A protein surface that mixes acidic and basic side chains with exposed backbone and small nonpolar patches poses a problem of matching: a binder must cover the nonpolar groups while replacing the water it strips from the polar ones. The target here, a phosphohydrolase from Blautia, presents such a surface. All structures and outcomes below are computed predictions rather than measurements, and real binding may differ.

Target sequence: MSFRKGVVRVIEEAKKLAEKYLDEKTYQHSERVARYTEQNRMIPEHLRERCIALAWIHDVWEDSDCGTAEILALDETRRLVKYMNYITHGKNEESYEDYIISIKNAQTIYPEVWWVKLADMKDHLSQRDTLTERLKNKYSKALAILL

Starting minibinder, 86 residues: MDVLIILDLIEEEEREEGGLTEEELREISREMEPASRRDRRLYFRAVAEFDRRYGLRGRSFTREEMRALAREFRAFYREERARAAA

Co-folded model of the target and the binder:
Amino acid sequence: MSFRKGVVRVIEEAKKLAEKYLDEKTYQHSERVARYTEQNRMIPEHLRERCIALAWIHDVWEDSDCGTAEILALDETRRLVKYMNYITHGKNEESYEDYIISIKNAQTIYPEVWWVKLADMKDHLSQRDTLTERLKNKYSKALAILL
Amino acid sequence: MDVLIILDLIEEEEREEGGLTEEELREISREMEPASRRDRRLYFRAVAEFDRRYGLRGRSFTREEMRALAREFRAFYREERARAAA
């Protein structure tokens, strides 16, 4: 078999995976998070592609039955699977605050997760039609931990 | 330190320093990479319980201590998987 592929962008494959598994509302959230991530000039350039890819898929383990094998197929380095372990909140297994602290603690080895979580928080705080006072307090506390 | 961080640092050490074959490294990865949503929930529970049980946050560890914790977690998670499968 002849290997004949153009350069396969991990971002485009991540977007397809998000489209496959996420409902429309969550997909649109992921699209905004990816856009915020792409536009964030503070993200070191060598991390940007992986951050954008992660932004697209960051909710597929929380909000769908997307399996590990499909994420491994996106990224031969296996880094996206590692990021997914941190960015996915196991809601019944850990508090939201502990989840956020784990992302902050991982910043030294996986800054990509931290950058994408900041973009995620930006989107949540921007959704005024669903942002109750309780959620505002929750996300503001989370942002204080991250920064 | 969180157990996920310890696991990732030790995995990198194992790939770089040797002592394990490529086959052994693949087997460890396969065991620790949950395949299904149910297995992922079990994995996250194991991580959270291990972190709490050992009081890992706010502590630093030597490299040897991290290797021991990684081995202990892998054994803990294997046991949890076996229990869930029964």

The binder's first helix lies against target K82, Y86 and I109, and its third runs past target W61, T88 and E93. Throughout, every residue named with a number above 60 is the target's, and the others are the binder's.

The first mutant, R26E with F44R, scores about level with the start. E26 gains a salt bridge to target R78. Where F44 rests on target T88, R44 adds hydrogen bonds to the backbone of N85 and T88 and a salt bridge to E94. The cost of desolvating these charges may offset the gains. Neither change is kept.

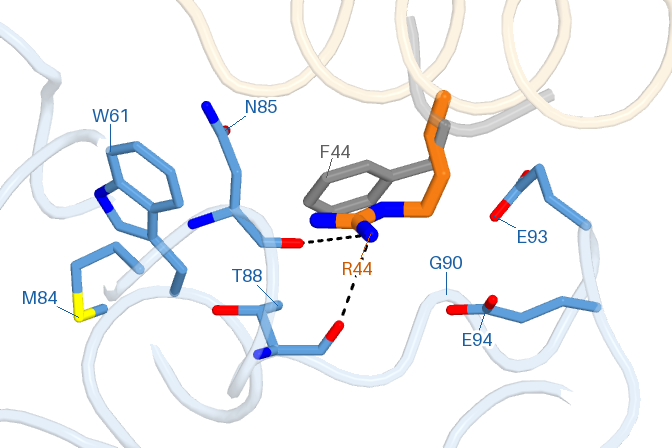
F44R, with the old side chain gray, the new one orange, and target residues including N85, T88 and E94 blue. Each close-up shows one of several predicted models, with close polar atoms joined by dashes; only those that persist from model to model count as bonds in the text.

Combining D2Y, P34L, R40M and R45K gives a far poorer predicted binder, with no reliable placement on the target. All four original residues make polar contacts. Methionine, for example, cannot reproduce the hydrogen bond from R40 to the backbone of target C66, which may contribute.

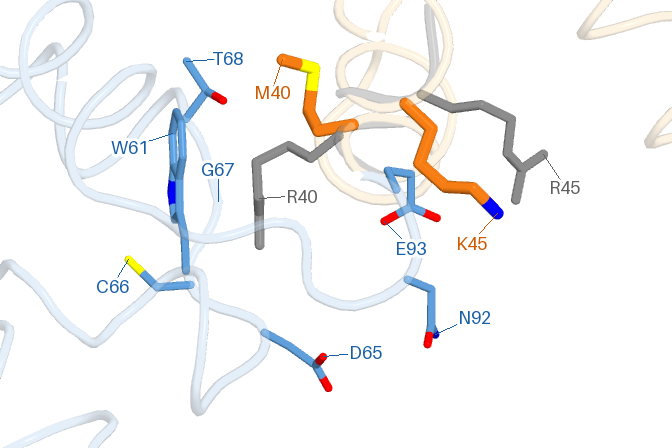
R40M and R45K, overlaid on the earlier pose near target W61, C66 and E93.

With D8S, L9R, F44Y and R52A, the design scores far below the start, and its position is uncertain. D8 normally pairs with target K82 and hydrogen-bonds to Y86; a short, neutral serine probably cannot do both.

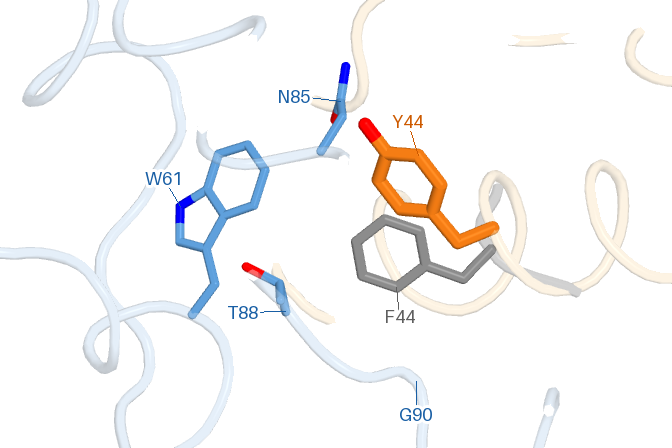
F44Y, overlaid on the earlier pose beside target N85 and T88.

Under D8T, R40V and A48H, the modelled interface deteriorates sharply. No dependable pose emerges. Threonine lacks the charge that suits target K82, and valine lacks arginine's reach toward C66, so either loss could matter.

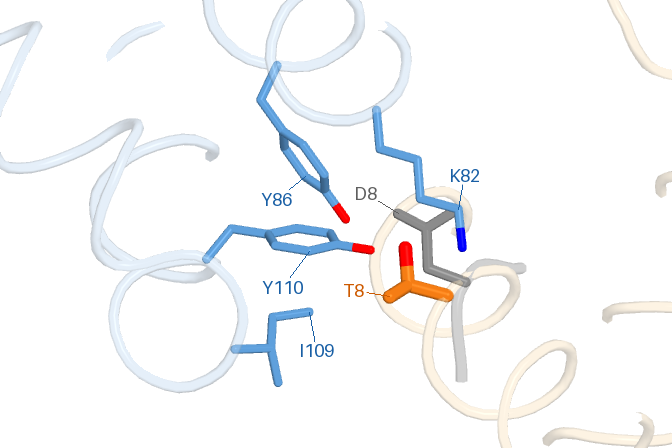
D8T among target K82, Y86 and Y110.

D2F, R37E, R40S and V47A together score far below the start, without a settled pose. R37 ordinarily bonds to the backbone of target E62 and pairs with D65. Glutamate would put a negative charge in this acidic neighborhood, one plausible liability among several.

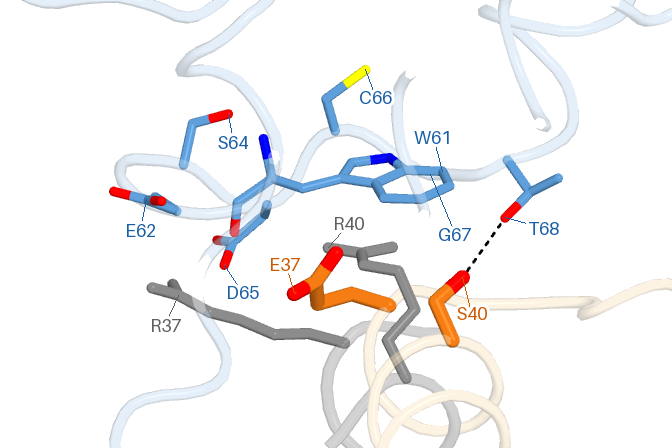
R37E and R40S near target W61, E62 and D65.

The mutant E33L, R37L, A48E is a much poorer predicted binder and cannot be placed with confidence. The leucines remove the charges that pair with target R78 and D65, while E48 may be repelled by E93 and E94.

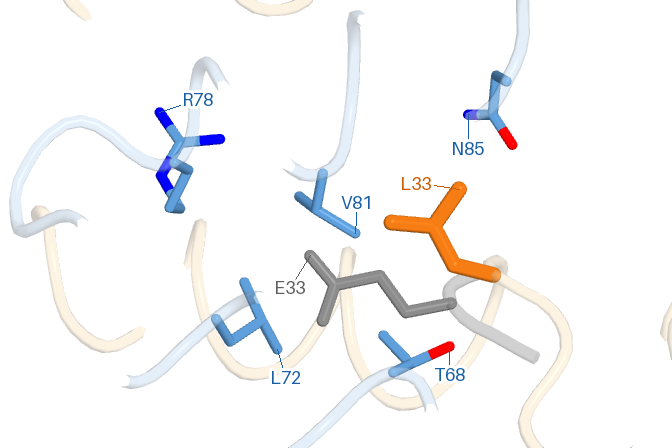
E33L near target R78 and V81.

Pairing L9I with F44R leaves the prediction essentially unchanged, so the start remains the best design so far. Either side chain at position 9 only grazes target I109. R44 again reaches the target backbone and E94, showing that extra contacts need not yield a better prediction.

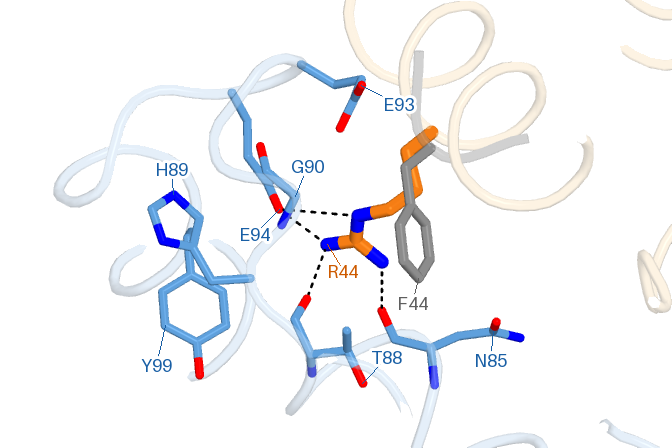
F44R beside target N85, T88, G90 and E94.

The combination L4I, R45F and R57H scores far below the start, leaving the pose unresolved. L4 normally lies against target N85 and Y86, where a side chain branched closer to the backbone may fit differently. The other changes remove the arginines that pair with E93 and D98, probably spoiling the charge match.

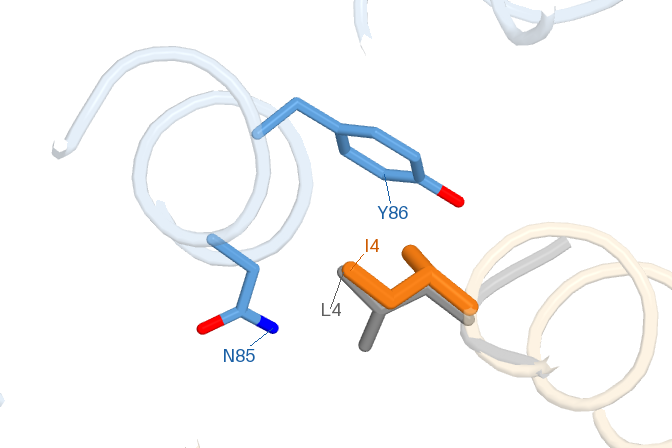
L4I, overlaid on the earlier pose beside target N85 and Y86.

With I5L, E17L and F44R, the modelled interface improves, and all three changes carry forward. L5 retains isoleucine's packing against target N105, A106 and I109 but loses its contacts with Y86. L17 has no lasting target contact, and R44 makes the polar bonds seen before. Elsewhere, the backbones of A35 and target T68 form a hydrogen bond. Since both earlier F44R mutants are neutral, the gain may depend on the leucines or on the combination.

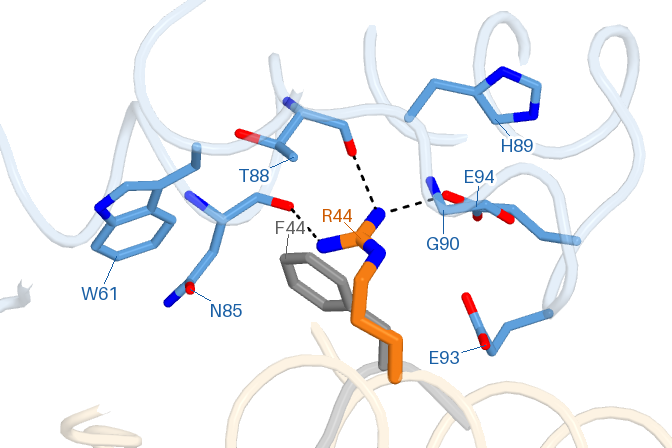
F44R among target N85, T88, E93 and E94.

Adding R37Y and R41Y yields a poorer predicted binder than the best design so far. Y37 rests on target D65 but gives up the salt bridge to it and the hydrogen bond to the E62 backbone. The bond between A35 and T68 also disappears. Position 41 only brushes E93 either way, which makes position 37 the likelier cause.

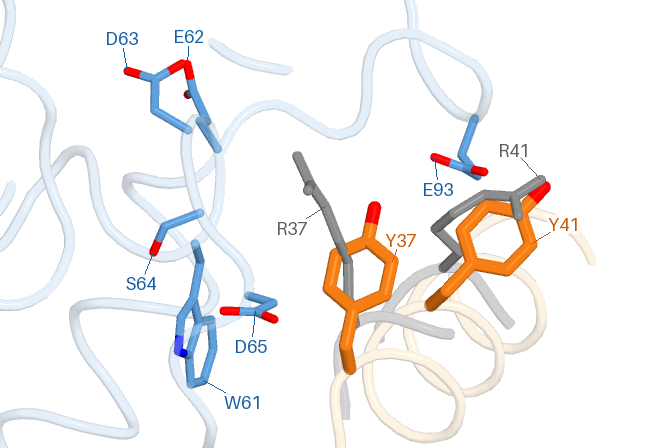
R37Y and R41Y near target E62, D65 and E93.

When L5M, D8N, E11Y and R44L are made together, the modelled interface deteriorates severely and no trustworthy placement remains. D8 and E11 both pair with target K82, and both lose their charge. Leucine's side chain also cannot make the polar bonds of R44. Any of these losses could contribute.

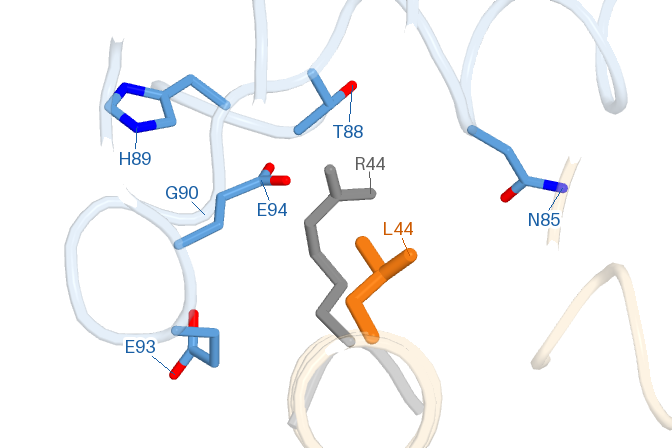
R44L, overlaid on the earlier pose near target N85, T88 and E94.

L5A with R44F scores far below the best design so far, and its pose is in doubt. Phenylalanine forfeits the bonds of R44 to target N85, T88 and E94, but the starting design accommodates it. Suspicion therefore leans toward alanine, which is probably too small to cover A106 and I109 as leucine does.

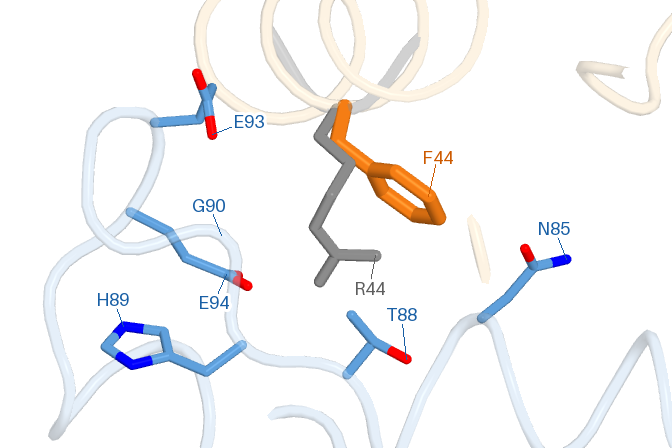
R44F, overlaid on the earlier pose beside target T88, E93 and E94.

The mutant R26E, S36N is a better predicted binder, and both changes are kept. R26 sits near target R78, positive beside positive, and glutamate turns that encounter into a salt bridge. Position 36, in a loop, makes no consistent contact before or after. The charge reversal is the likely explanation, although its neutral showing in the first mutant suggests that context matters.

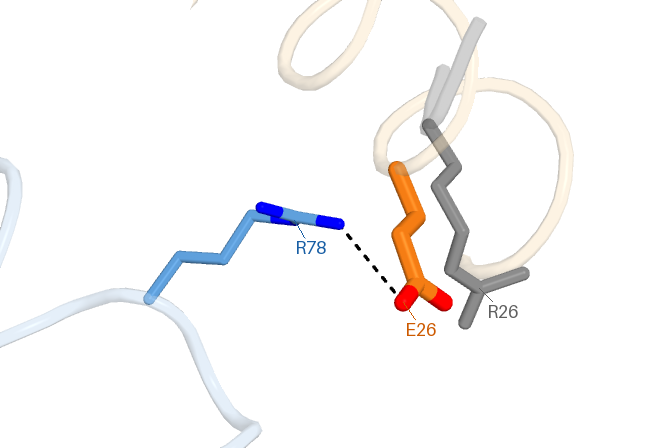
R26E beside target R78.

E26K and R40Y make the modelled interface deteriorate greatly. K26 loses the salt bridge to target R78. Y40 still lies against W61, but trades the hydrogen bond to the C66 backbone for packing and a backbone bond at T88. The new contacts apparently do not repay the losses.

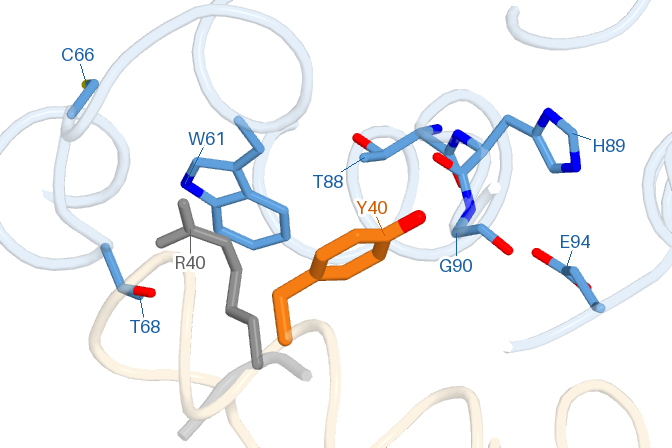
R40Y among target W61, C66 and T88.

With E26Q and R57F, the design is a far poorer predicted binder and has no well-defined position. Each change removes one partner of a salt bridge, to target R78 and D98 respectively. Glutamine nearly preserves glutamate's shape and phenylalanine offers ample packing surface, so lost charge is a plausible cause.

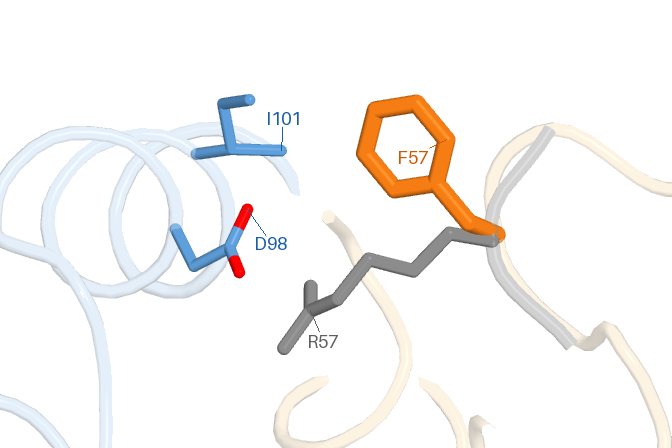
R57F, overlaid on the earlier pose near target D98 and I101.

L4T, L9F, A48E and R57Y together score far below the best design so far, with the placement uncertain. Threonine offers target Y86 less nonpolar surface, phenylalanine may crowd I109, glutamate approaches the like-charged E93, and tyrosine cannot form a salt bridge with D98. Their effects cannot be separated.

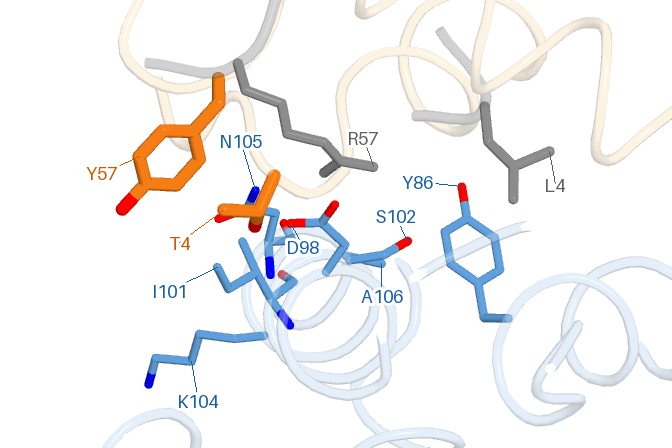
L4T and R57Y, overlaid on the earlier pose near target Y86, D98 and I101.

Combining D2V, L9I, L25Y and Y54H gives a better predicted binder, and all four changes are retained. Y25 lies against target R78, which L25 does not engage; an aromatic ring is often a good partner for arginine. V2 gives up a hydrogen bond to S102, I9 keeps the packing on I109, and position 54 has no lasting contact. Elsewhere, M1 meets E94, L5 meets Y86 and R45 meets E93. The added packing may explain the gain, though no single change can be credited.

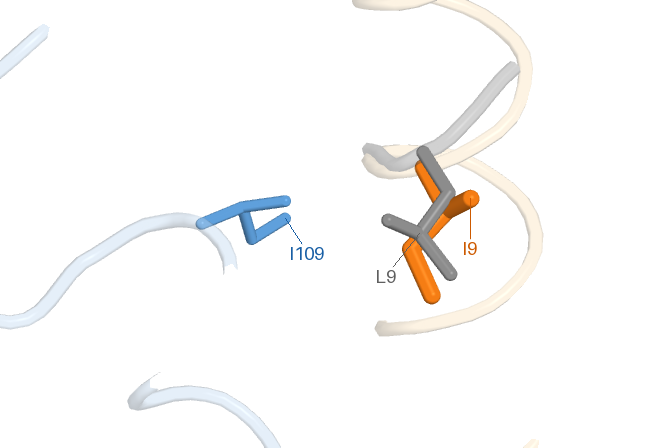
L9I beside target I109.

Under D8F, R44N and R57H, the modelled interface deteriorates drastically, and the binder cannot be reliably positioned. Phenylalanine cannot replace the polar bonds from D8 to target K82 and Y86. Asparagine is probably too short to reach the N85 and T88 backbone, and a mostly neutral histidine is a poor substitute for arginine beside D98.

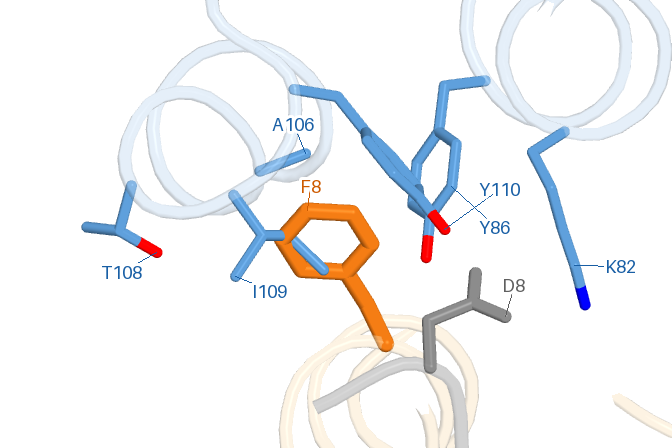
D8F, overlaid on the earlier pose among target K82, Y86 and Y110.

P34M with R40Q scores far below the best design so far. Q40 still touches target W61 but loses the hydrogen bond to C66. Positions 34 and 35 both lose their backbone bonds to T68, and Y25 leaves R78. Proline's rigidity may help hold this loop in shape, with R40 securing the neighboring stretch of the target.

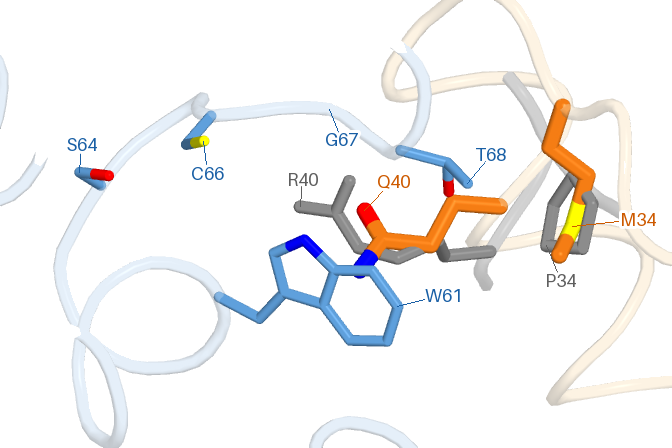
R40Q and P34M near target W61, C66 and T68.

The best design overall carries D2V, I5L, L9I, E17L, L25Y, R26E, S36N, F44R and Y54H. It scores far above the start, and its interface is predicted with confidence.

Final sequence: MVVLLILDIIEEEERELGGLTEEEYEEISREMEPANRRDRRLYRRAVAEFDRRHGLRGRSFTREEMRALAREFRAFYREERARAAA

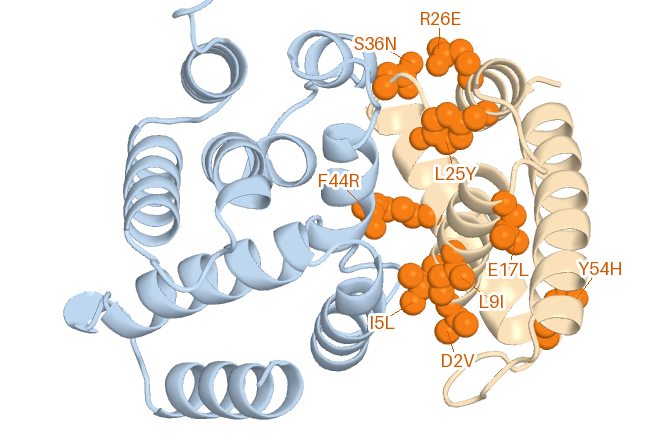
The final complex, with the target pale blue, the binder pale orange, and side chains that differ from the start as orange spheres.

The predictions favor a binder with a compact nonpolar patch and charges matched to each part of this target. Aliphatic side chains at positions 4, 5 and 9 cover target Y86, A106 and I109. Acids at 8 and 11 meet K82, while acids at 26 and 33, with a tyrosine at 25, surround R78. Arginines at 37, 40 and 44 supply the reach and the donors to bond with the target backbone, and those at 37 and 57 pair with D65 and D98. The loop containing P34 offers its own backbone to T68.

Because every mutant combines changes, each preference is an inference. Taken together, the predictions argue against neutralizing the acids, placing a positive charge at 26, shrinking position 5, replacing P34, or exchanging the arginines at 37, 40 and 57 for side chains that can pack but cannot make the same polar bonds.